Target: EfeO-type cupredoxin-like domain-containing protein, from Chitinophagaceae bacterium: MITRFSASKGILCTLLTALTFFTACEKSNPSNPAQGGQLPTRYVTIRDTAIIPSVLTIAVGNSITFLNQSASVKSVVSDDSTTILTGPIAPGASFFYKKDTTGTFGYRCLEDPLLRGTIIINP

Starting binder, a nanobody, numbered sequentially along the chain: QVQLQESGGGLVQAGGSLKLSCTASGLTSSLKMMGWFRQIARKKREFVASIYTVNDKTNYLDSVKGRFIISRDDAKNTLYLQMNSLKPEDTAVYYCAASSEIKVPYKVEGYDYWGQGTQVTVSS

In silico complex, binder last:
Amino acid sequence: MITRFSASKGILCTLLTALTFFTACEKSNPSNPAQGGQLPTRYVTIRDTAIIPSVLTIAVGNSITFLNQSASVKSVVSDDSTTILTGPIAPGASFFYKKDTTGTFGYRCLEDPLLRGTIIINP
Amino acid sequence: QVQLQESGGGLVQAGGSLKLSCTASGLTSSLKMMGWFRQIARKKREFVASIYTVNDKTNYLDSVKGRFIISRDDAKNTLYLQMNSLKPEDTAVYYCAASSEIKVPYKVEGYDYWGQGTQVTVSS
Repeated sequence: MITRFSASKGILCTLLTALTFFTACEKSNPSNPAQGGQLPTRYVTIRDTAIIPSVLTIAVGNSITFLNQSASVKSVVSDDSTTILTGPIAPGASFFYKKDTTGTFGYRCLEDPLLRGTIIINP
Repeated sequence: QVQLQESGGGLVQAGGSLKLSCTASGLTSSLKMMGWFRQIARKKREFVASIYTVNDKTNYLDSVKGRFIISRDDAKNTLYLQMNSLKPEDTAVYYCAASSEIKVPYKVEGYDYWGQGTQVTVSS
């Protein structure tokens, strides 16, 4: 639903044109799934104590964005040391990943090996 | 195992350029990452740049981004550091480093092999 502000729409558009963007959406995020044929990216979020989601399944040809929402630098490396190799990702930064391969790939953060996850890439 | 030898250091005026080389010998096919560190007198070695051998992805100290370029020539087993727009603050002994494992590239503990260093002096 448009926020309670849809009720204030009768007011002055000059003032609140940007408002219709912000207030409504700050809560309900992302998940709305225009699941078309090609998603531009799926997210793996690195936090200080967790990686979310810890298991991500995608189809081959899709991309993944590693987003570092932790307080320190994180580098992501797959267990095979070649399939995923991001280099250092600064706090607040992200790393775009796309590879045309299939399989199940465990990975970890080099800086904190207890931060780990799995990416499954299906044919 | 692996031996590293730096060359190309010297004296250069501020704003100038210098290219360092590091020749690797021994079991060089096992190397998975290489890098450059520098040591300013009486300070700890500071990360400058690194490169992964599997995909040539590079990483840089923020203060050298856009001025320094790490590269390698696999056929010659040589790592390079092109240093442009040099500043007096870049004066240091520069060390080549390498590892047969993928570890944290910006920490000295990530590297198993080290050269003897080459002096770079940037005068004002």

Everything below is computed, not measured: poses come from a structure prediction model, and each change in binding reflects how that model scores the variant's interface.

## Variant 1: Y52F, K103R, V104S, P105I

Y52 in CDR2 rests against the target's L85 and G87. The other three edits are in CDR3, where K103 only grazes L110, V104 packs against L110 and E111, and P105 covers P88. Together the four edits make a far poorer predicted binder than the start, which remains the running best. The model finds no placement it trusts, so the new contacts can't be read. One likely factor is S104, which is smaller and more polar than valine beside the nonpolar L110.

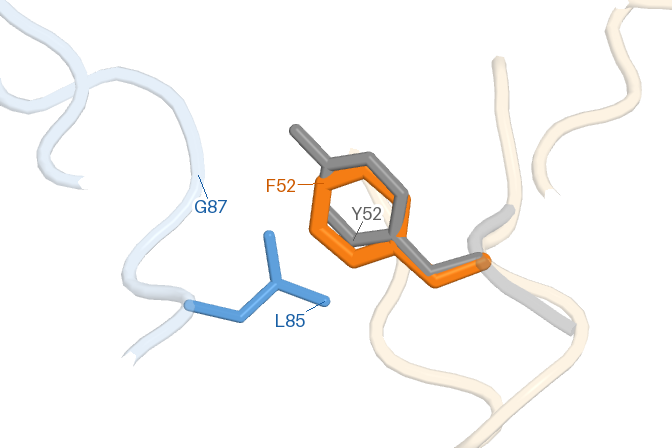
Y52F, with the old side chain in gray, the new one in orange and target residues L85 and G87 in blue; the variant is laid onto the earlier design's pose. Only one of the repeated predictions is pictured each time, with dashes for its possible hydrogen bonds; a bond that most other predictions lack is treated as absent in the text.

## Variant 2: D56G, K57Y, P105I

In CDR2, D56 has no steady contact with the target, while K57 lies against F95. P105 in CDR3 packs on P88. This variant is predicted to bind much better than the start, and all three edits are carried forward. Y57 still packs on F95 and I105 on P88, although V54 loses its packing on T82. The gain may come from replacing a charged lysine with an aromatic ring beside F95, but the edits were not separated.

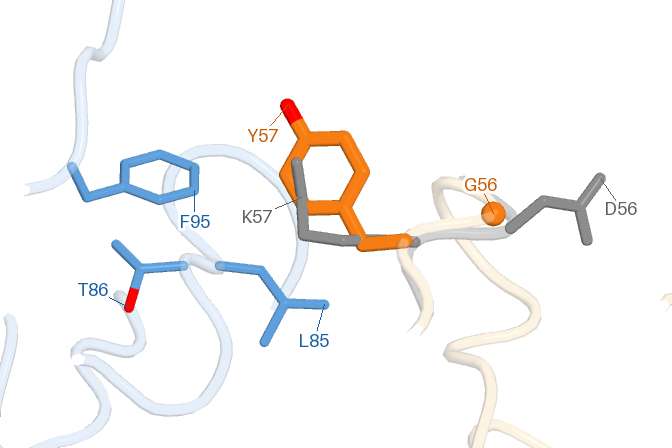
K57Y and D56G, drawn with target residues L85, T86 and F95.

## Variant 3: Y52D, Y57E, V104I, I105L

Y52 packs on L85 and G87, and the newly introduced Y57 on F95. In CDR3, V104 touches L110 and E111, and I105 touches P88. Predicted binding is greatly reduced, and the running best keeps its place. No confident pose comes back to show what the new residues do. D52 and E57 would both bring negative charge to a largely nonpolar patch, which probably hurts more than the milder swaps in CDR3.

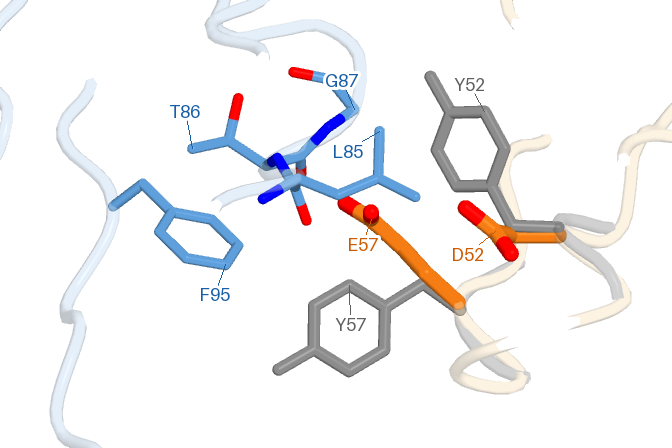
Y57E and Y52D, drawn with target residues L85, T86, G87 and F95; the variant is laid onto the earlier design's pose.

## Variant 4: Y52N, N59Y, I102L

Here Y52 gives up its place on L85 and G87, and N59, also in CDR2, is replaced where it packs on P88. I102 in CDR3 sits against V77 and L85. The combination is predicted to be highly damaging, so none of it is kept. The model is unsure where the binder goes. N52 is smaller than tyrosine and has no ring, so it probably covers L85 less well; how much the other two edits matter is unknown.

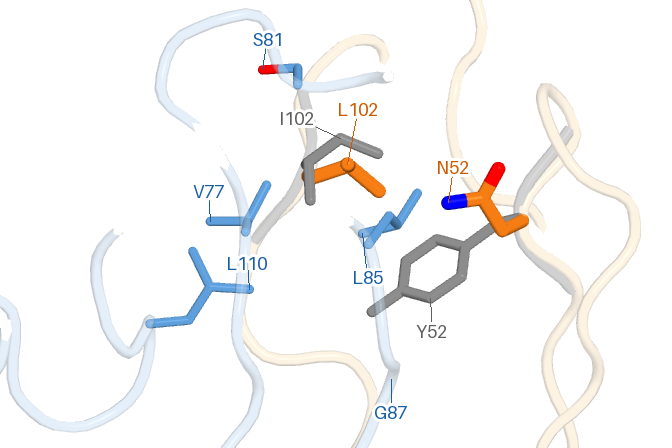
I102L and Y52N, drawn with target residues V77, S81, L85, G87 and L110; the variant is laid onto the earlier design's pose.

## Variant 5: Y52R, V54T, V104L

Y52 contacts L85 and G87, V54 now has only slight contact with S81 and L85, and V104 packs on L110 and E111. With all three replaced, the design is predicted to bind far more weakly than the running best, which is unchanged. Its pose is too uncertain to give contacts. R52 would set a positive charge against nonpolar L85, a plausible cause, though V54T and V104L can't be cleared.

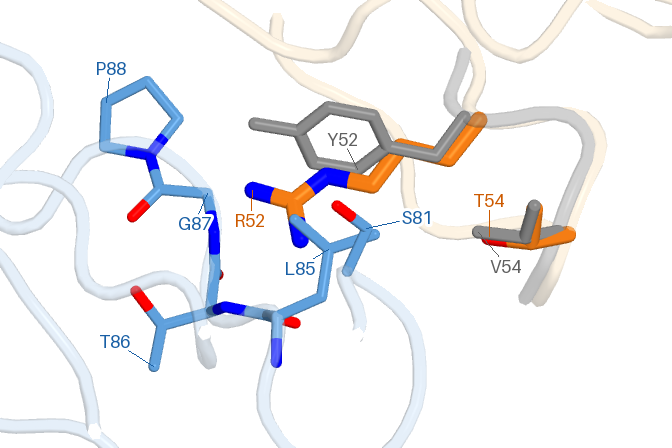
Y52R and V54T, drawn with target residues S81, L85, T86, G87 and P88; the variant is laid onto the earlier design's pose.

## Variant 6: Y52L, K103L, V104R

Y52 again leaves L85 and G87. K103 makes only light contact with L110, whereas its neighbor V104 packs on both L110 and E111. The result is a far poorer predicted binder, and the running best stands. Once more there is no dependable pose. R104 has a charge opposite to that of E111, but it would also put that charge beside L110, and this may cost more than it gains.

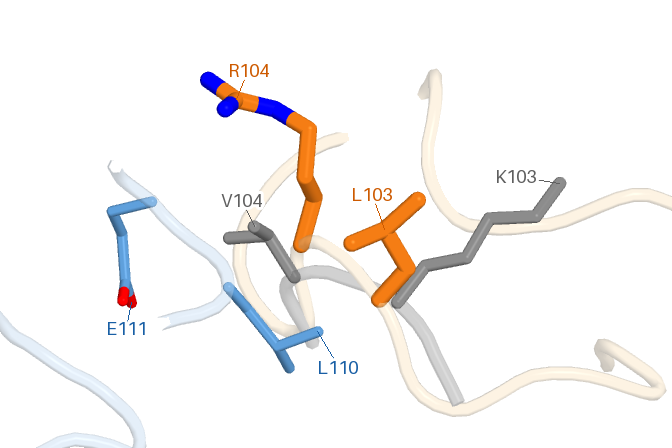
V104R and K103L, drawn with target residues L110 and E111; the variant is laid onto the earlier design's pose.

## Variant 7: Y52T, N59D, I102T

Three contact residues change: Y52 on L85 and G87, N59 on P88, and I102 on V77 and L85. Predicted binding drops sharply, and the edits are dropped. The model can't place this binder with confidence. T102 is more polar than isoleucine and suits V77 and L85 less, while D59 brings a charge to P88; either could contribute.

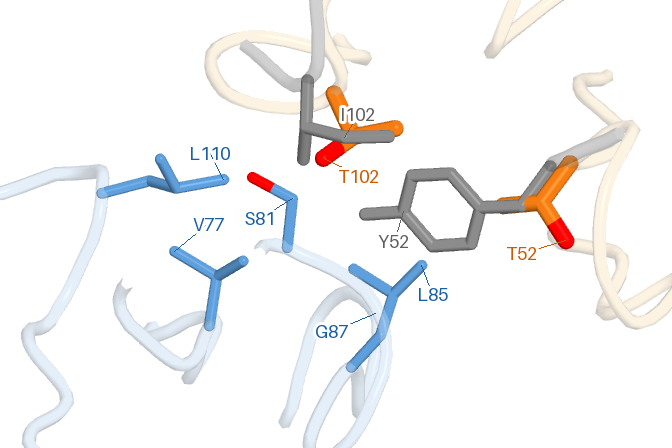
I102T and Y52T, drawn with target residues V77, S81, L85, G87 and L110; the variant is laid onto the earlier design's pose.

## Variant 8: G56D, Y57N, V104I, I105V

G56 has no steady contact, and this edit restores the starting aspartate. Y57 packs on F95, V104 on L110 and E111, and I105 on P88. The variant is predicted to bind better than the running best and replaces it, with all four edits carried forward. The pose shifts. N57 now only brushes L85 and F95, while I104 and V105 keep the contacts of the residues they replace. Isoleucine's extra bulk may fill the space by L110 better, though no variant isolates it.

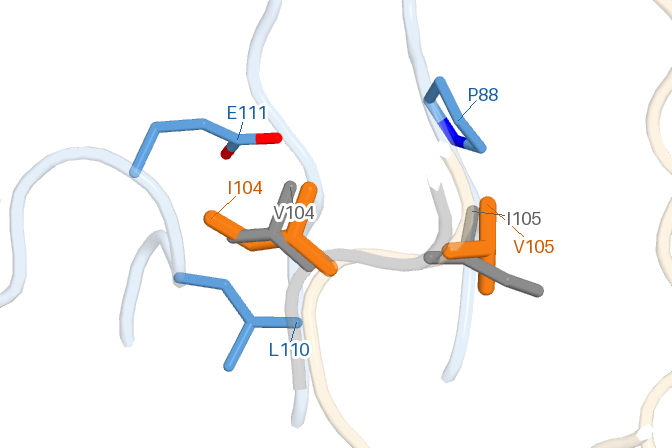
V104I and I105V, drawn with target residues P88, L110 and E111.

## Variant 9: N57Y, I102F, K103A, V105L

N57 has light contact with L85 and F95, and K103 with L110. I102 packs on V77 and L85, and V105 on P88. This set is predicted to be severely damaging, so the running best is kept. The pose is not reliable enough to describe. Y57 was part of an earlier running best, so it is unlikely to be harmful everywhere; the bulky ring of F102 may fit poorly against V77 and L85.

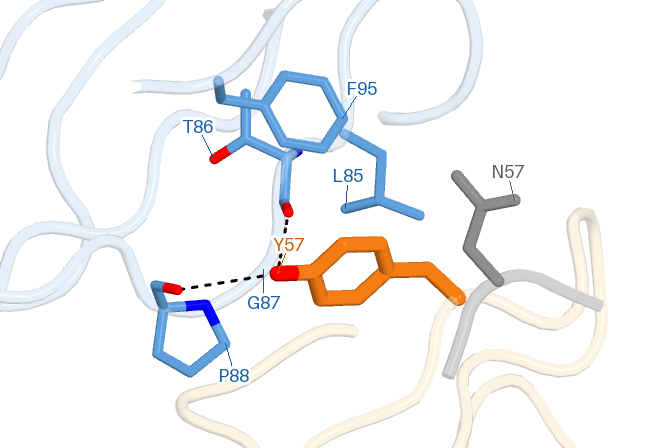
N57Y, drawn with target residues L85, T86, G87, P88 and F95.

## Variant 10: Y52E, I102V, K103R, Y106N

Y52 covers L85 and G87, I102 meets V77 and L85, and K103 skims L110. Y106, further along CDR3, packs on V73, P88 and E111 and also hydrogen-bonds to E111. Changing all four makes a much poorer predicted binder, and nothing is carried forward. No trustworthy pose emerges. E52 would add charge near L85, and N106 lacks the ring that covers V73 and P88; both losses probably matter.

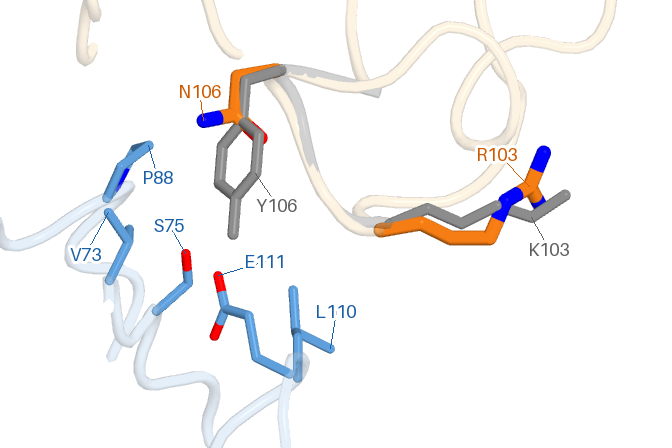
Y106N and K103R, drawn with target residues V73, S75, P88, L110 and E111; the variant is laid onto the earlier design's pose.

## Variant 11: I102P, K103R, I104F, Y106K

All four edits fall in CDR3. I102 packs on V77 and L85, K103 lightly touches L110, I104 packs on L110 and E111, and Y106 combines packing on V73, P88 and E111 with its hydrogen bond to E111. The variant is predicted to bind far worse, leaving the running best as it was. Its placement stays unresolved. K106 could attract E111 by charge, but it has no aromatic ring to rest on P88, which may be why charge alone doesn't rescue it.

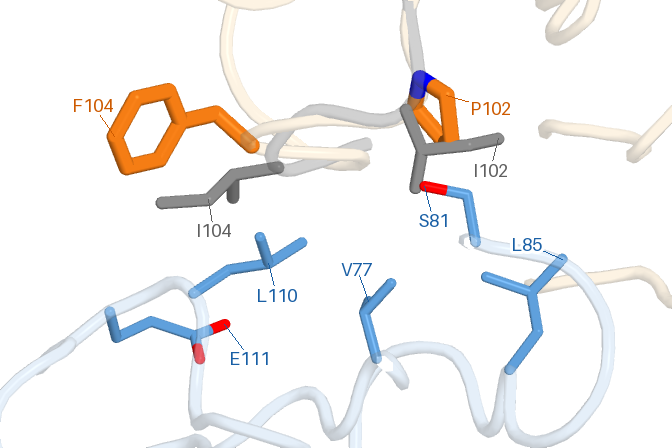
I102P and I104F, drawn with target residues V77, S81, L85, L110 and E111; the variant is laid onto the earlier design's pose.

## Variant 12: I104V, V105P, G110S

I104 packs on L110 and E111, and V105 on P88. G110, late in CDR3, has no steady contact. Predicted binding is much reduced, and the edits are discarded. This time the contacts can be read: V104 and P105 still pack on the same target residues, but the pose shifts. Y52 loses G87, I102 loses V77, and Y106 loses its packing on E111. V104 and P105 both occur in the starting design, so neither is unsuitable in itself; the cause of the shift is unclear.

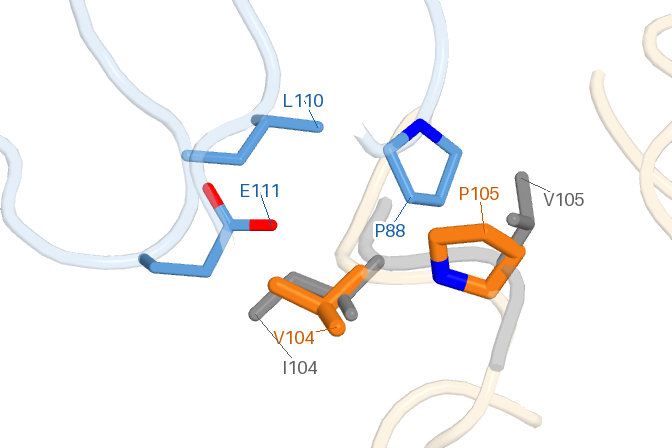
I104V and V105P, drawn with target residues P88, L110 and E111.

## Variant 13: Y52A, N59T, I104L, Y106V

The residues replaced are Y52 on L85 and G87, N59 on P88, I104 on L110 and E111, and Y106, which packs on V73, P88 and E111 and hydrogen-bonds to E111. The outcome is a far poorer predicted binder, and the running best holds. The model commits to no pose. A52 is too small to cover what tyrosine covers, and V106 can't make a side-chain hydrogen bond to E111, so the loss likely has more than one source.

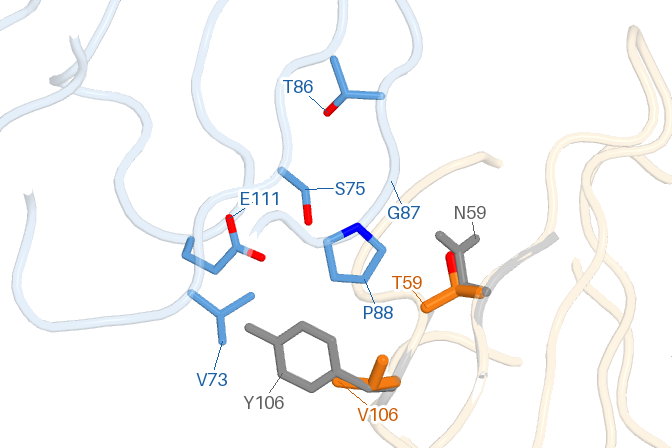
Y106V and N59T, drawn with target residues V73, S75, T86, G87, P88 and E111; the variant is laid onto the earlier design's pose.

## Variant 14: N59P, I102V, I104T, V105T

N59 and V105 both pack on P88, I102 on V77 and L85, and I104 on L110 and E111. The variant is predicted to bind much more weakly, and the running best stays. Yet much of the interface survives. P59 and T104 keep their partners, V102 keeps V77 but not L85, and T105 hardly reaches P88. N55 and N57 even gain hydrogen bonds to the backbone of L85 and T86. Lost nonpolar contact may contribute, but the contacts don't fully explain so large a drop.

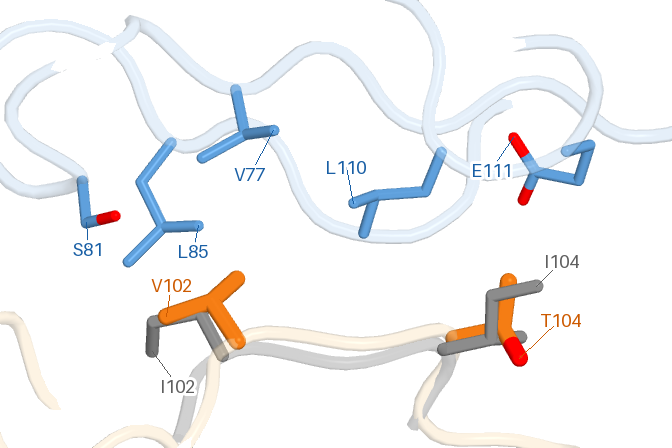
I102V and I104T, drawn with target residues V77, S81, L85, L110 and E111.

## Variant 15: Y52L, N55D, I102A, K103D

Y52 packs on L85 and G87, N55 in CDR2 lightly touches L85, I102 packs on V77 and L85, and K103 grazes L110. These edits are together predicted to be strongly damaging, and none is retained. The pose is again uncertain. A102 is much smaller than isoleucine and would leave V77 and L85 less covered, while the two aspartates add negative charge near leucines.

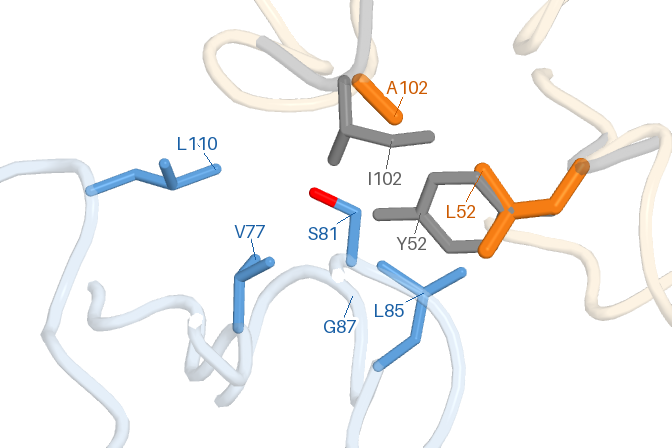
I102A and Y52L, drawn with target residues V77, S81, L85, G87 and L110; the variant is laid onto the earlier design's pose.

## Variant 16: Y52K, N55F, V105I

Y52 sits on L85 and G87, N55 makes slight contact with L85, and V105 packs on P88. The variant is a far poorer predicted binder than the running best, which is left unchanged. No clear pose supports a contact-by-contact account. I105 belonged to an earlier running best, so suspicion falls more on K52, whose charge suits L85 poorly, or on the bulk of F55.

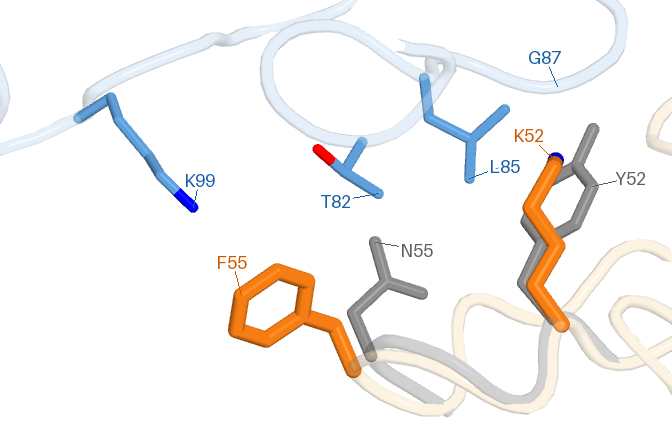
Y52K and N55F, drawn with target residues T82, L85, G87 and K99; the variant is laid onto the earlier design's pose.

## What this target wants from a binder

The overall best is variant 8, predicted to bind much better than the start, from which it differs by K57N, V104I and P105V: QVQLQESGGGLVQAGGSLKLSCTASGLTSSLKMMGWFRQIARKKREFVASIYTVNDNTNYLDSVKGRFIISRDDAKNTLYLQMNSLKPEDTAVYYCAASSEIKIVYKVEGYDYWGQGTQVTVSS

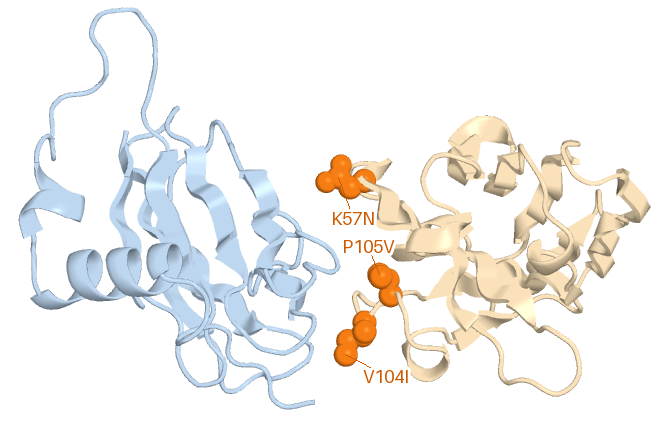
The whole final complex, with the target in pale blue, the binder in pale orange and the side chains that differ from the start as orange spheres.

The predictions favor a mostly nonpolar binder surface with one well-placed polar contact. Y52 covers L85 and G87, and every variant that replaces it does much worse, whether the new residue is charged, small, aliphatic or even phenylalanine. Other edits were always present, so its own share is unknown. I102 packs on V77 and L85, and no substitute appears in an improved design. Y106 pairs a ring against V73 and P88 with a hydrogen bond to E111; asparagine, lysine and valine each replace only part of that.

Position 104 favors a branched nonpolar residue against L110 and E111: valine and isoleucine both occur in running bests. Position 105 needs modest nonpolar cover for P88, and proline, isoleucine and valine have each served. N59 also packs on P88, and none of its replacements is in a design that improves.

Position 57 is more adaptable, since tyrosine and asparagine both appear in improved designs, and position 56 accepts glycine or aspartate without steady contact. What to avoid, on this evidence, is charge facing L85, F95 or L110, loss of the ring at 52 or 106, and changing several contact residues at once. Variants 12 and 14 add a caution: keeping most contacts doesn't guarantee good predicted binding.